# Mutating an antibody Fv against CutA

The starting design was an antibody Fv set against the divalent-cation tolerance protein CutA from Pseudomonadota.

Target: MSSYSIIYTTLDEKDEAKKLAKHLVENKFAACVNMHKKVTSFYMWEGELKEEKEIVLLVKTRTDMVEKVMFEIKHHHPYDIPALYSFSIDKGDTQYLSWVDQQLI

Starting design: VH: QVQLVQSGAEMKKPGASVKVSCKASGYTFTDYLIHWVRQAPGQGLEWMGWIFPDYGETNYAQKFQDWVTMTRDTSINTAYMELRLRSDDTAVYYCARGLSRDYPLTLGDWGQGTLVTVSS VL: DIQMTQSPSFLSASVGDRVTITCRASQGKRKLAAWYQQKPGKAPKLLIYATSKLQRGVPSRFGGSGSGTEFTLTISSLQPEDFATYYCQQKKKSTATFGPGTKVEIK

The two are predicted to dock like this:
């Protein structure tokens, strides 16, 4: 198991997603953030099935940064109840993961 | 037991600045946001901004963006709010801690408030 | 710009009455609300967070509910110590906004 993780979060507005992604990279909380547009989310809310367009952010960071980065995302996030969780990277390309480490605080 | 203790009342003239302190105890100061909220006499609550003491990040309400500066000193667990005063800035100024890391923008524990009076 | 309203602005009630205060925001999806109580000369006190969750130490006669852009605070049986001003609050992005307040007075 590597010392690196991807944090997943979703939001509905392109400008907010870009703002959050830039904030995380510029302040060295993340080495890279992928922004995936045009994701359709299905979920129940207050007894109704919702179908909504969303944007996924995949945030690349060290595992020891995850709690700090999740809090950074949390207090900047436009939703009151955001989808927000992490996945450990089991294996990754050594050169890429070394580069990830070099971008972080 | 979480406590936020603020500095005493101030009397100032328009054009002066005031720096209100908020000393925190009973928790890890760097783990939670500190918010500043003011209340003019007979008026409602007005959110001014927050500081994250960990690295000093701030976020101000647009109205205060050019007028307020929030800082902290982590060696003495103290947050500060400095405001360049105008005649309509008479108010009680409160600090408050974010409720939890899950609800950082809900205001849990509050300081006792600091009256700032601006008179010509 | 988010506009928040509270209804009513003032409320006169007797001890034992059921009191309902409504907070309405102009916009938002998946919103939660918080409610605060403030007595004259005192700092506000958190009552309800995440729309319906009671803060530690708050009597069970207080309740919160809501959906969409409309949220309510209910006091099921008003007590003498409940005469105060009540504020709702919502998150707007990474900022916060308070409602204008509802003053509850003894009849």
């Amino acid at each position: 198991m590597s010392s690196y993780s991807i944090i997943y979060t979703t939001l509905d507005e392109k400008d907010e997603a870009k703002k959050l992604a830039k904030h995380l990279v510029e302040n060295k909380f993340a080495a890279c953030v992928n922004m995936h547009k045009k994701v359709t989310s299905f979920y129940m809310w207050e007894g109704e099935l919702k179908e909504e367009k969303e944007i996924v952010l995949l945030v690349k960071t060290r595992t020891d940064m995850v709690e700090k980065v999740m809090f950074e995302i949390k207090h900047h996030h436009p939703y009151d109840i955001p989808a927000l969780y992490s996945f450990s990277i089991d294996k990754g390309d050594t050169q890429y993961l070394s580069w990830v480490d070099q971008q972080l605080i | 037991q979480v406590q936020l203790v603020q500095s005493g009342a101030e009397m100032k003239k328009p054009g002066a600045s005031v720096k209100v302190s908020c000393k925190a105890s009973g928790y890890t100061f760097t783990d939670y946001l500190i918010h500043w909220v003011r209340q003019a006499p007979g008026q409602g609550l007005e959110w001014m901004g927050w500081i994250f003491p960990d690295y000093g990040e701030t976020n101000y309400a647009q109205k205060f963006q050019d007028w307020v500066t929030m800082t902290r000193d982590t060696s003495i667990n103290t947050a500060y709010m400095e405001l360049r005063l105008r005649s309509d800035d008479t108010a009680v100024y409160y600090c408050a801690r974010g409720l939890s890391r899950d609800y950082p923008l809900t205001l849990g524990d509050w300081g006792q408030g600091t009256l700032v009076t601006v008179s010509s | 710009d988010i506009q928040m309203t509270q209804s009513p602005s003032f409320l006169s009630a007797s001890v034992g009455d059921r009191v309902t205060i409504t907070c309405r925001a102009s916009q938002g999806k998946r919103k939660l609300a918080a409610w605060y109580q403030q007595k004259p000369g005192k700092a506000p006190k958190l009552l309800i967070y995440a729309t319906s969750k009671l803060q530690r130490g708050v009597p069970s006669r207080f309740g919160g509910s809501g959906s969409g852009t409309e949220f309510t605070l209910t006091i099921s049986s008003l007590q003498p110590e409940d005469f105060a001003t009540y504020y709702c609050q919502q998150k707007k992005k990474s900022t916060a906004t308070f409602g204008p307040g509802t003053k509850v007075e003894i009849k």

The prefixes H: and L: mark the binder's heavy and light chains, each numbered sequentially, and unprefixed residues belong to the target. All structures and outcomes here came from computation rather than experiment.

The heavy chain lay along the target helix bearing F71, K74, H75 and H76, while H:Y55 reached F29 and E72. The light chain covered the loop from H77 to I81, with L:R30 extending to Y43 and W45 and L:K93 pairing with E16. Each trial was built on the running best, initially this design, and mutations were kept only where stated.

## Trial 1: H:Y55Q and L:K91R

H:Y55Q with L:K91R was predicted to destabilize the complex. In CDR-H2, glutamine gave up the tyrosine's hydrogen bond to E72 and only grazed F29. In CDR-L3, arginine bonded to the backbone of K74 and H77 instead of H77 and Y79. Lost ring packing may have contributed.

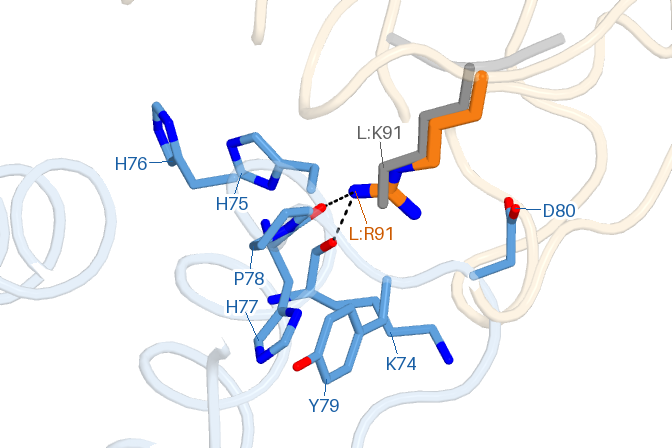
L:K91R beside target residues K74 to D80, with the old side chain gray, the new one orange and the target blue. Dashes in these pictures mark polar contacts in a single prediction; the discussion ignores those that don't recur across predictions.

## Trial 2: H:L105P and L:S94V

H:L105P and L:S94V were expected to hurt badly. The CDR-H3 leucine had skimmed H75, and the CDR-L3 serine had rested on H76. The mutant could not be placed reliably, so its contacts offered no explanation, although proline can distort a loop.

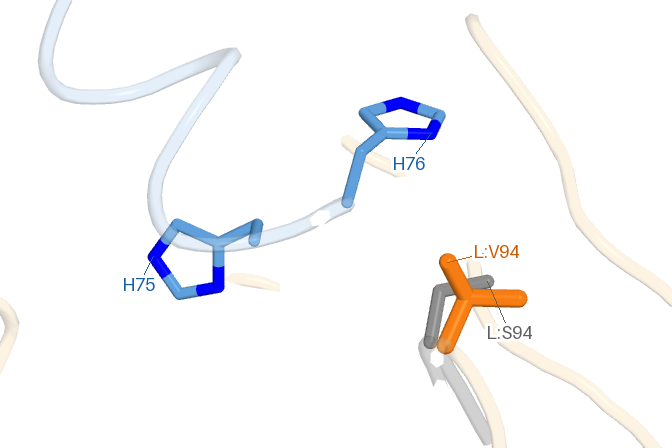
L:S94V beside H75 and H76.

## Trial 3: H:E57Y and L:K31R

Combining H:E57Y with L:K31R was predicted to be highly damaging. The CDR-H2 glutamate had hydrogen-bonded to H23, H75 and H76, whereas tyrosine merely packed against H23, F29 and E72. Those bonds probably outweighed the glutamate's repulsion from E72. H:Y55 also lost E72, while L:R31 in CDR-L1 stayed peripheral.

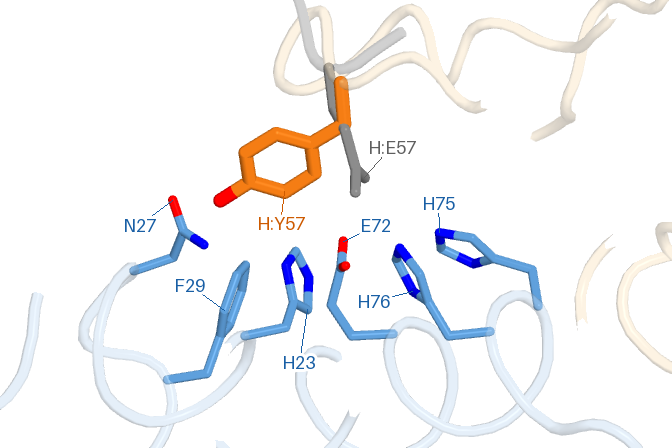
H:E57Y among H23, F29, E72, H75 and H76.

## Trial 4: H:P104T and L:K31Y

H:P104T plus L:K31Y was expected to hurt. Threonine in CDR-H3 retained the proline's packing on F71 and H75 but lost K74, suggesting that the rigid ring fitted the helix better. L:Y31, like the lysine, hardly reached P78 or D80, and L:K93 lost its salt bridge to E16.

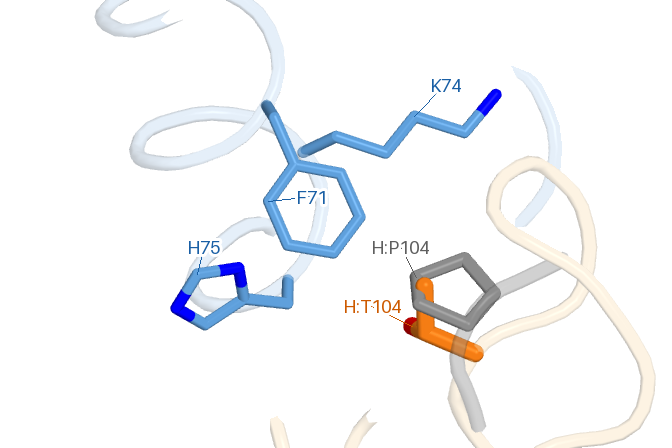
H:P104T against F71, K74 and H75.

## Trial 5: H:F52V and L:L32Y

The predicted effect of H:F52V and L:L32Y was destabilizing. Valine in CDR-H2 still met H75 but no longer reached F71, and H:E57 lost its bond to H75. Tyrosine in CDR-L1 kept D80 and I81 and added W45, apparently too little compensation.

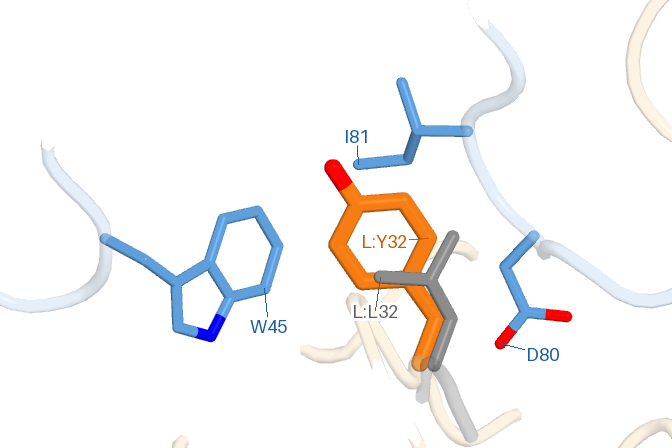
L:L32Y near W45, D80 and I81.

## Trial 6: H:Y55E and L:S94A

H:Y55E with L:S94A was predicted to destabilize the complex severely. Glutamate abandoned F29 and replaced a hydrogen bond to E72 with a nearby like charge. Alanine still packed on H76, making the change at H:55 the likelier cause.

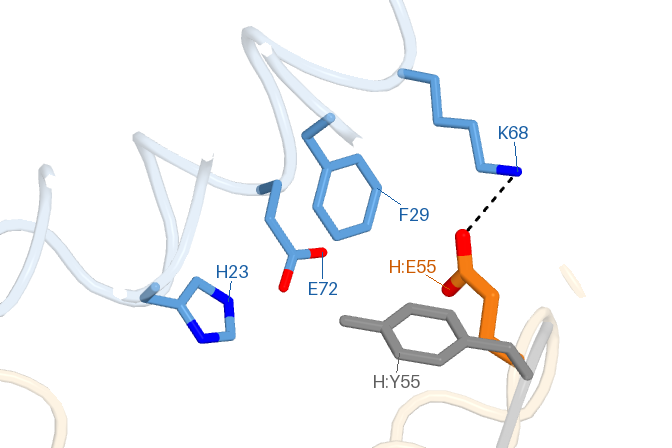
H:Y55E near H23, F29, K68 and E72.

## Trial 7: H:P104R and L:S94T

H:P104R together with L:S94T was expected to hurt greatly. Proline had sat against F71, K74 and H75, and serine against H76. No dependable arrangement emerged for the mutant, so a poor fit of the long, positive arginine beside K74 remained conjecture.

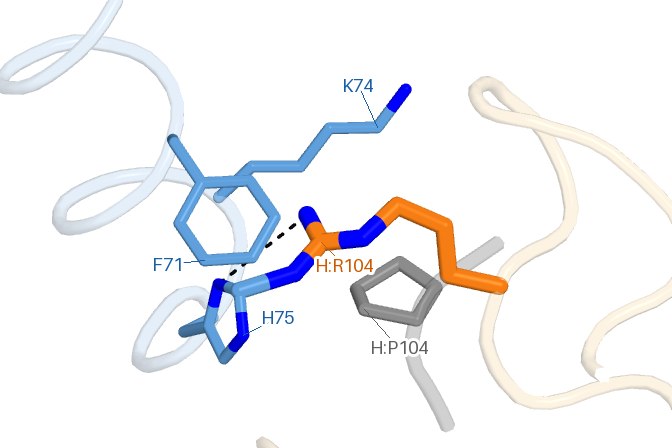
H:P104R beside F71, K74 and H75.

## Trial 8: H:D54Q and L:R30K

H:D54Q and L:R30K were predicted to be damaging. Neutral glutamine in CDR-H2 lost the salt bridge to K68. Lysine in CDR-L1 still lay on Y43, W45 and Y79, but lacked the arginine's hydrogen bond to Y43 and salt bridges to E52 and E54. Either loss could have mattered.

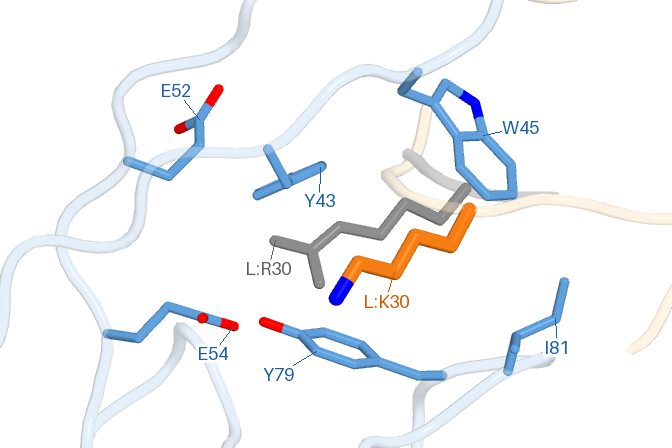
L:R30K among Y43, W45, E52, E54 and Y79.

## Trial 9: H:E57Y and L:K91R

Pairing H:E57Y with L:K91R was expected to hurt. Tyrosine again traded the histidine hydrogen bonds for packing, and H:Y55 again lost E72. This time L:R91 kept both original backbone bonds, added one to K74 and formed a salt bridge with D80, evidently without offsetting the losses.

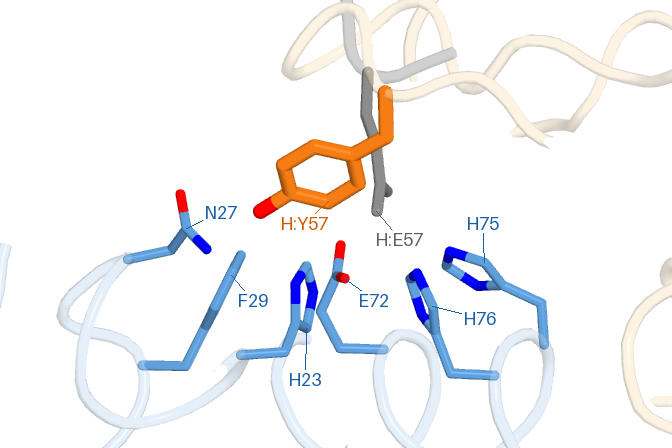
H:E57Y among H23, N27, F29, E72 and H76.

## Trial 10: L:R30A and L:K93F

L:R30A with L:K93F was predicted to destabilize the complex. Alanine was too short to reach the arginine's aromatic and acidic partners. Phenylalanine in CDR-L3 still packed on E16 and P78 but could not form a salt bridge. Both mutations removed positive charge facing glutamates, a plausible cost.

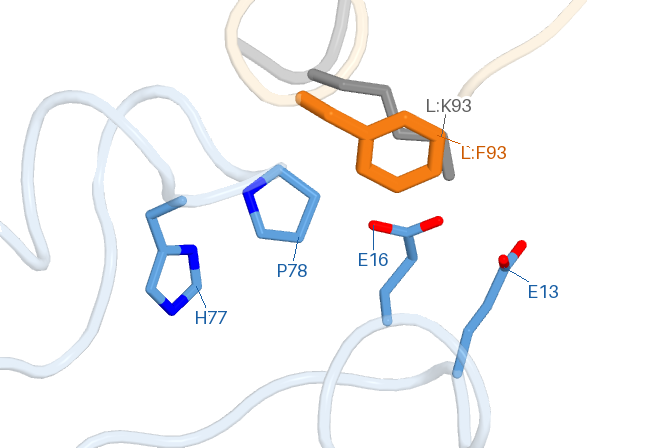
L:K93F near E13, E16, H77 and P78.

## Trial 11: H:L105E and L:K31R

H:L105E and L:K31R were predicted to be damaging. Glutamate replaced a marginal contact with H75 by a negative charge near D80, and L:K93 lost E16. The arginine's new hydrogen bond to the P78 backbone seemingly did not make up for this.

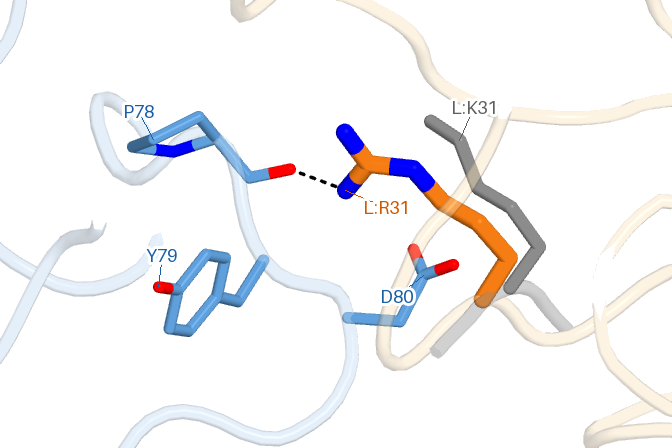
L:K31R beside P78, Y79 and D80.

## Trial 12: H:Y55I and L:L32I

H:Y55I with L:L32I was predicted to stabilize the complex, and both mutations entered the running best. H:I55 kept F29 while giving up E72. L:I32 preserved the leucine's backbone bond to D80 and packing on D80 and I81.

Nearby, L:K31 gained a salt bridge to D80 and H:R101 bonded to the E67 backbone, although L:R30 lost E52. The branched side chains may have settled their loops, but neither was tested alone.

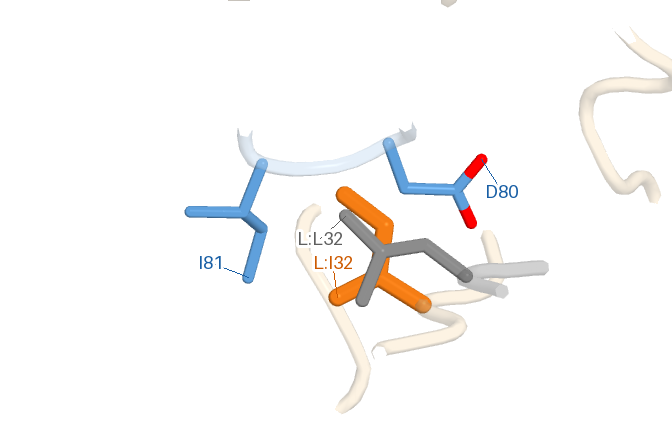
L:L32I against D80 and I81.

## Trial 13: H:D54Q and L:R30F

Adding H:D54Q and L:R30F to the new running best was expected to hurt. Glutamine again forfeited the K68 salt bridge. Phenylalanine maintained packing on Y43, W45 and Y79 but lost the salt bridge to E54, suggesting that packing could not replace charge pairing.

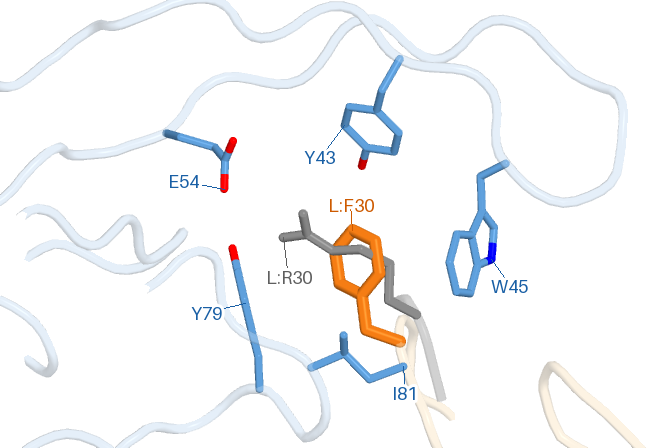
L:R30F among Y43, W45, E54 and Y79.

## Trial 14: H:L33H and H:L105G

For H:L33H with H:L105G, the prediction was severe destabilization. Both leucines, in CDR-H1 and CDR-H3, had packed on H75 in the running best. The mutant's placement was too uncertain to interpret, though a polar ring and a glycine may have removed nonpolar cover from that histidine.

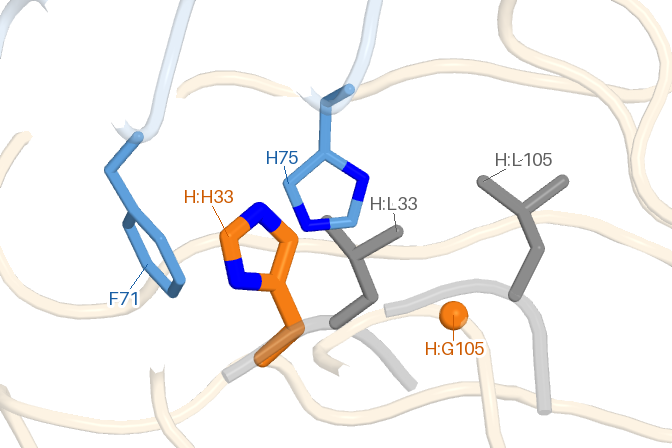
H:L33H and H:L105G near F71 and H75.

## Trial 15: H:I55L and L:R30Y

H:I55L plus L:R30Y was predicted to be very damaging. Leucine still touched F29, and tyrosine kept the aromatic packing while exchanging the E54 salt bridge for a hydrogen bond to Y43. Contacts of H:R101, H:L105 and L:K31 also lapsed, but these modest changes did not readily explain so large an effect.

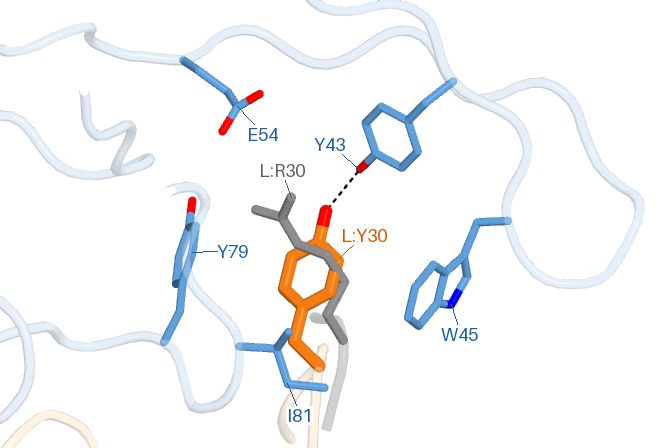
L:R30Y among Y43, W45, E54 and Y79.

## Trial 16: L:K93R and L:S94Y

L:K93R and L:S94Y were predicted to be advantageous, and both joined the running best. Arginine kept E16 and P78, switching its other salt bridge from E13 to D12. Where serine had touched only H76, tyrosine packed on E16, H76, H77 and P78 and hydrogen-bonded to E16. This broader coverage plausibly outweighed L:R30's departure from Y43 and Y79, though the credit belonged to the pair.

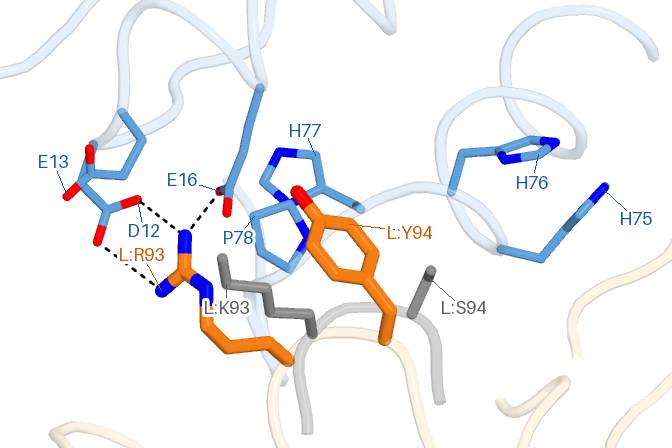
L:K93R and L:S94Y near D12, E13, E16 and H75 to P78.

## Trial 17: H:R101S and L:R93S

H:R101S with L:R93S was expected to hurt substantially. H:S101 in CDR-H3 still packed on F71, but L:S93 lost the salt bridges to D12 and E16. L:Y94 also lost its bond to E16, and H:E57 its bond to H75. Weakened pairing with the acidic patch was a likely contributor.

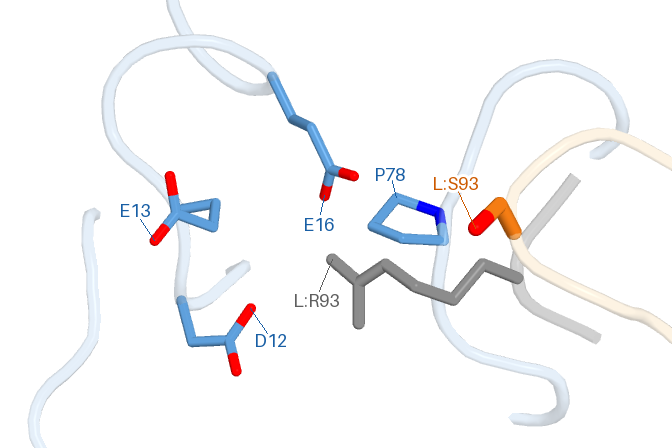
L:R93S near D12, E13, E16 and P78.

## The final design

The overall best came from trial 16 and carried H:Y55I, L:L32I, L:K93R and L:S94Y. It was predicted to form a more stable complex than the start, with moderate confidence in the modelled interface.

Final design: VH: QVQLVQSGAEMKKPGASVKVSCKASGYTFTDYLIHWVRQAPGQGLEWMGWIFPDIGETNYAQKFQDWVTMTRDTSINTAYMELRLRSDDTAVYYCARGLSRDYPLTLGDWGQGTLVTVSS VL: DIQMTQSPSFLSASVGDRVTITCRASQGKRKIAAWYQQKPGKAPKLLIYATSKLQRGVPSRFGGSGSGTEFTLTISSLQPEDFATYYCQQKKRYTATFGPGTKVEIK

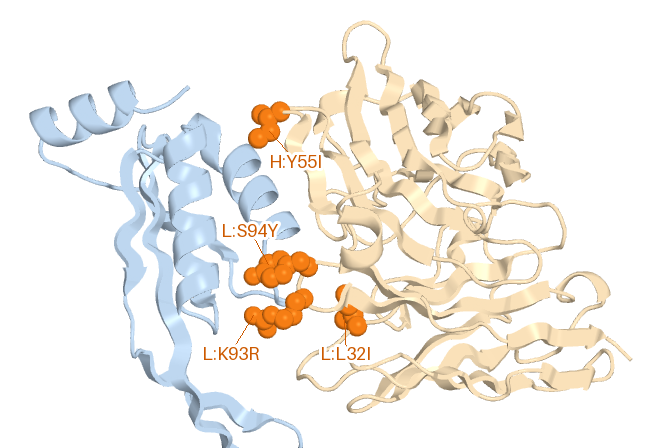
The final complex, with the target pale blue, the binder pale orange and side chains that differ from the start as orange spheres.

## What CutA wants from a binder

On the helix, the predictions favored nonpolar cover for F71 and H75 from H:L33, H:W50, H:F52 and H:P104, flanked by acids: H:D54 for K68 and H:E57 for H23, H75 and H76. Against F29, isoleucine at H:55 did best, though leucine's result showed that hydrophobicity was no guarantee.

On the light chain, they favored positive residues facing the target's acids, with L:R93 at D12 and E16 and L:K31 at D80. L:K91 bonded to the loop backbone, L:I32 covered D80 and I81, and a large, hydrogen-bonding aromatic, L:Y94, spanned E16 and H76 to P78. Every design that replaced L:R30 fared worse, although this arginine ended up packing only on I81.

The predictions argued against adding acids near E72 or D80, removing the charges at H:54, H:57 or L:93, and replacing H:P104 or H:L105. Because mutations came in pairs, each preference remains an inference.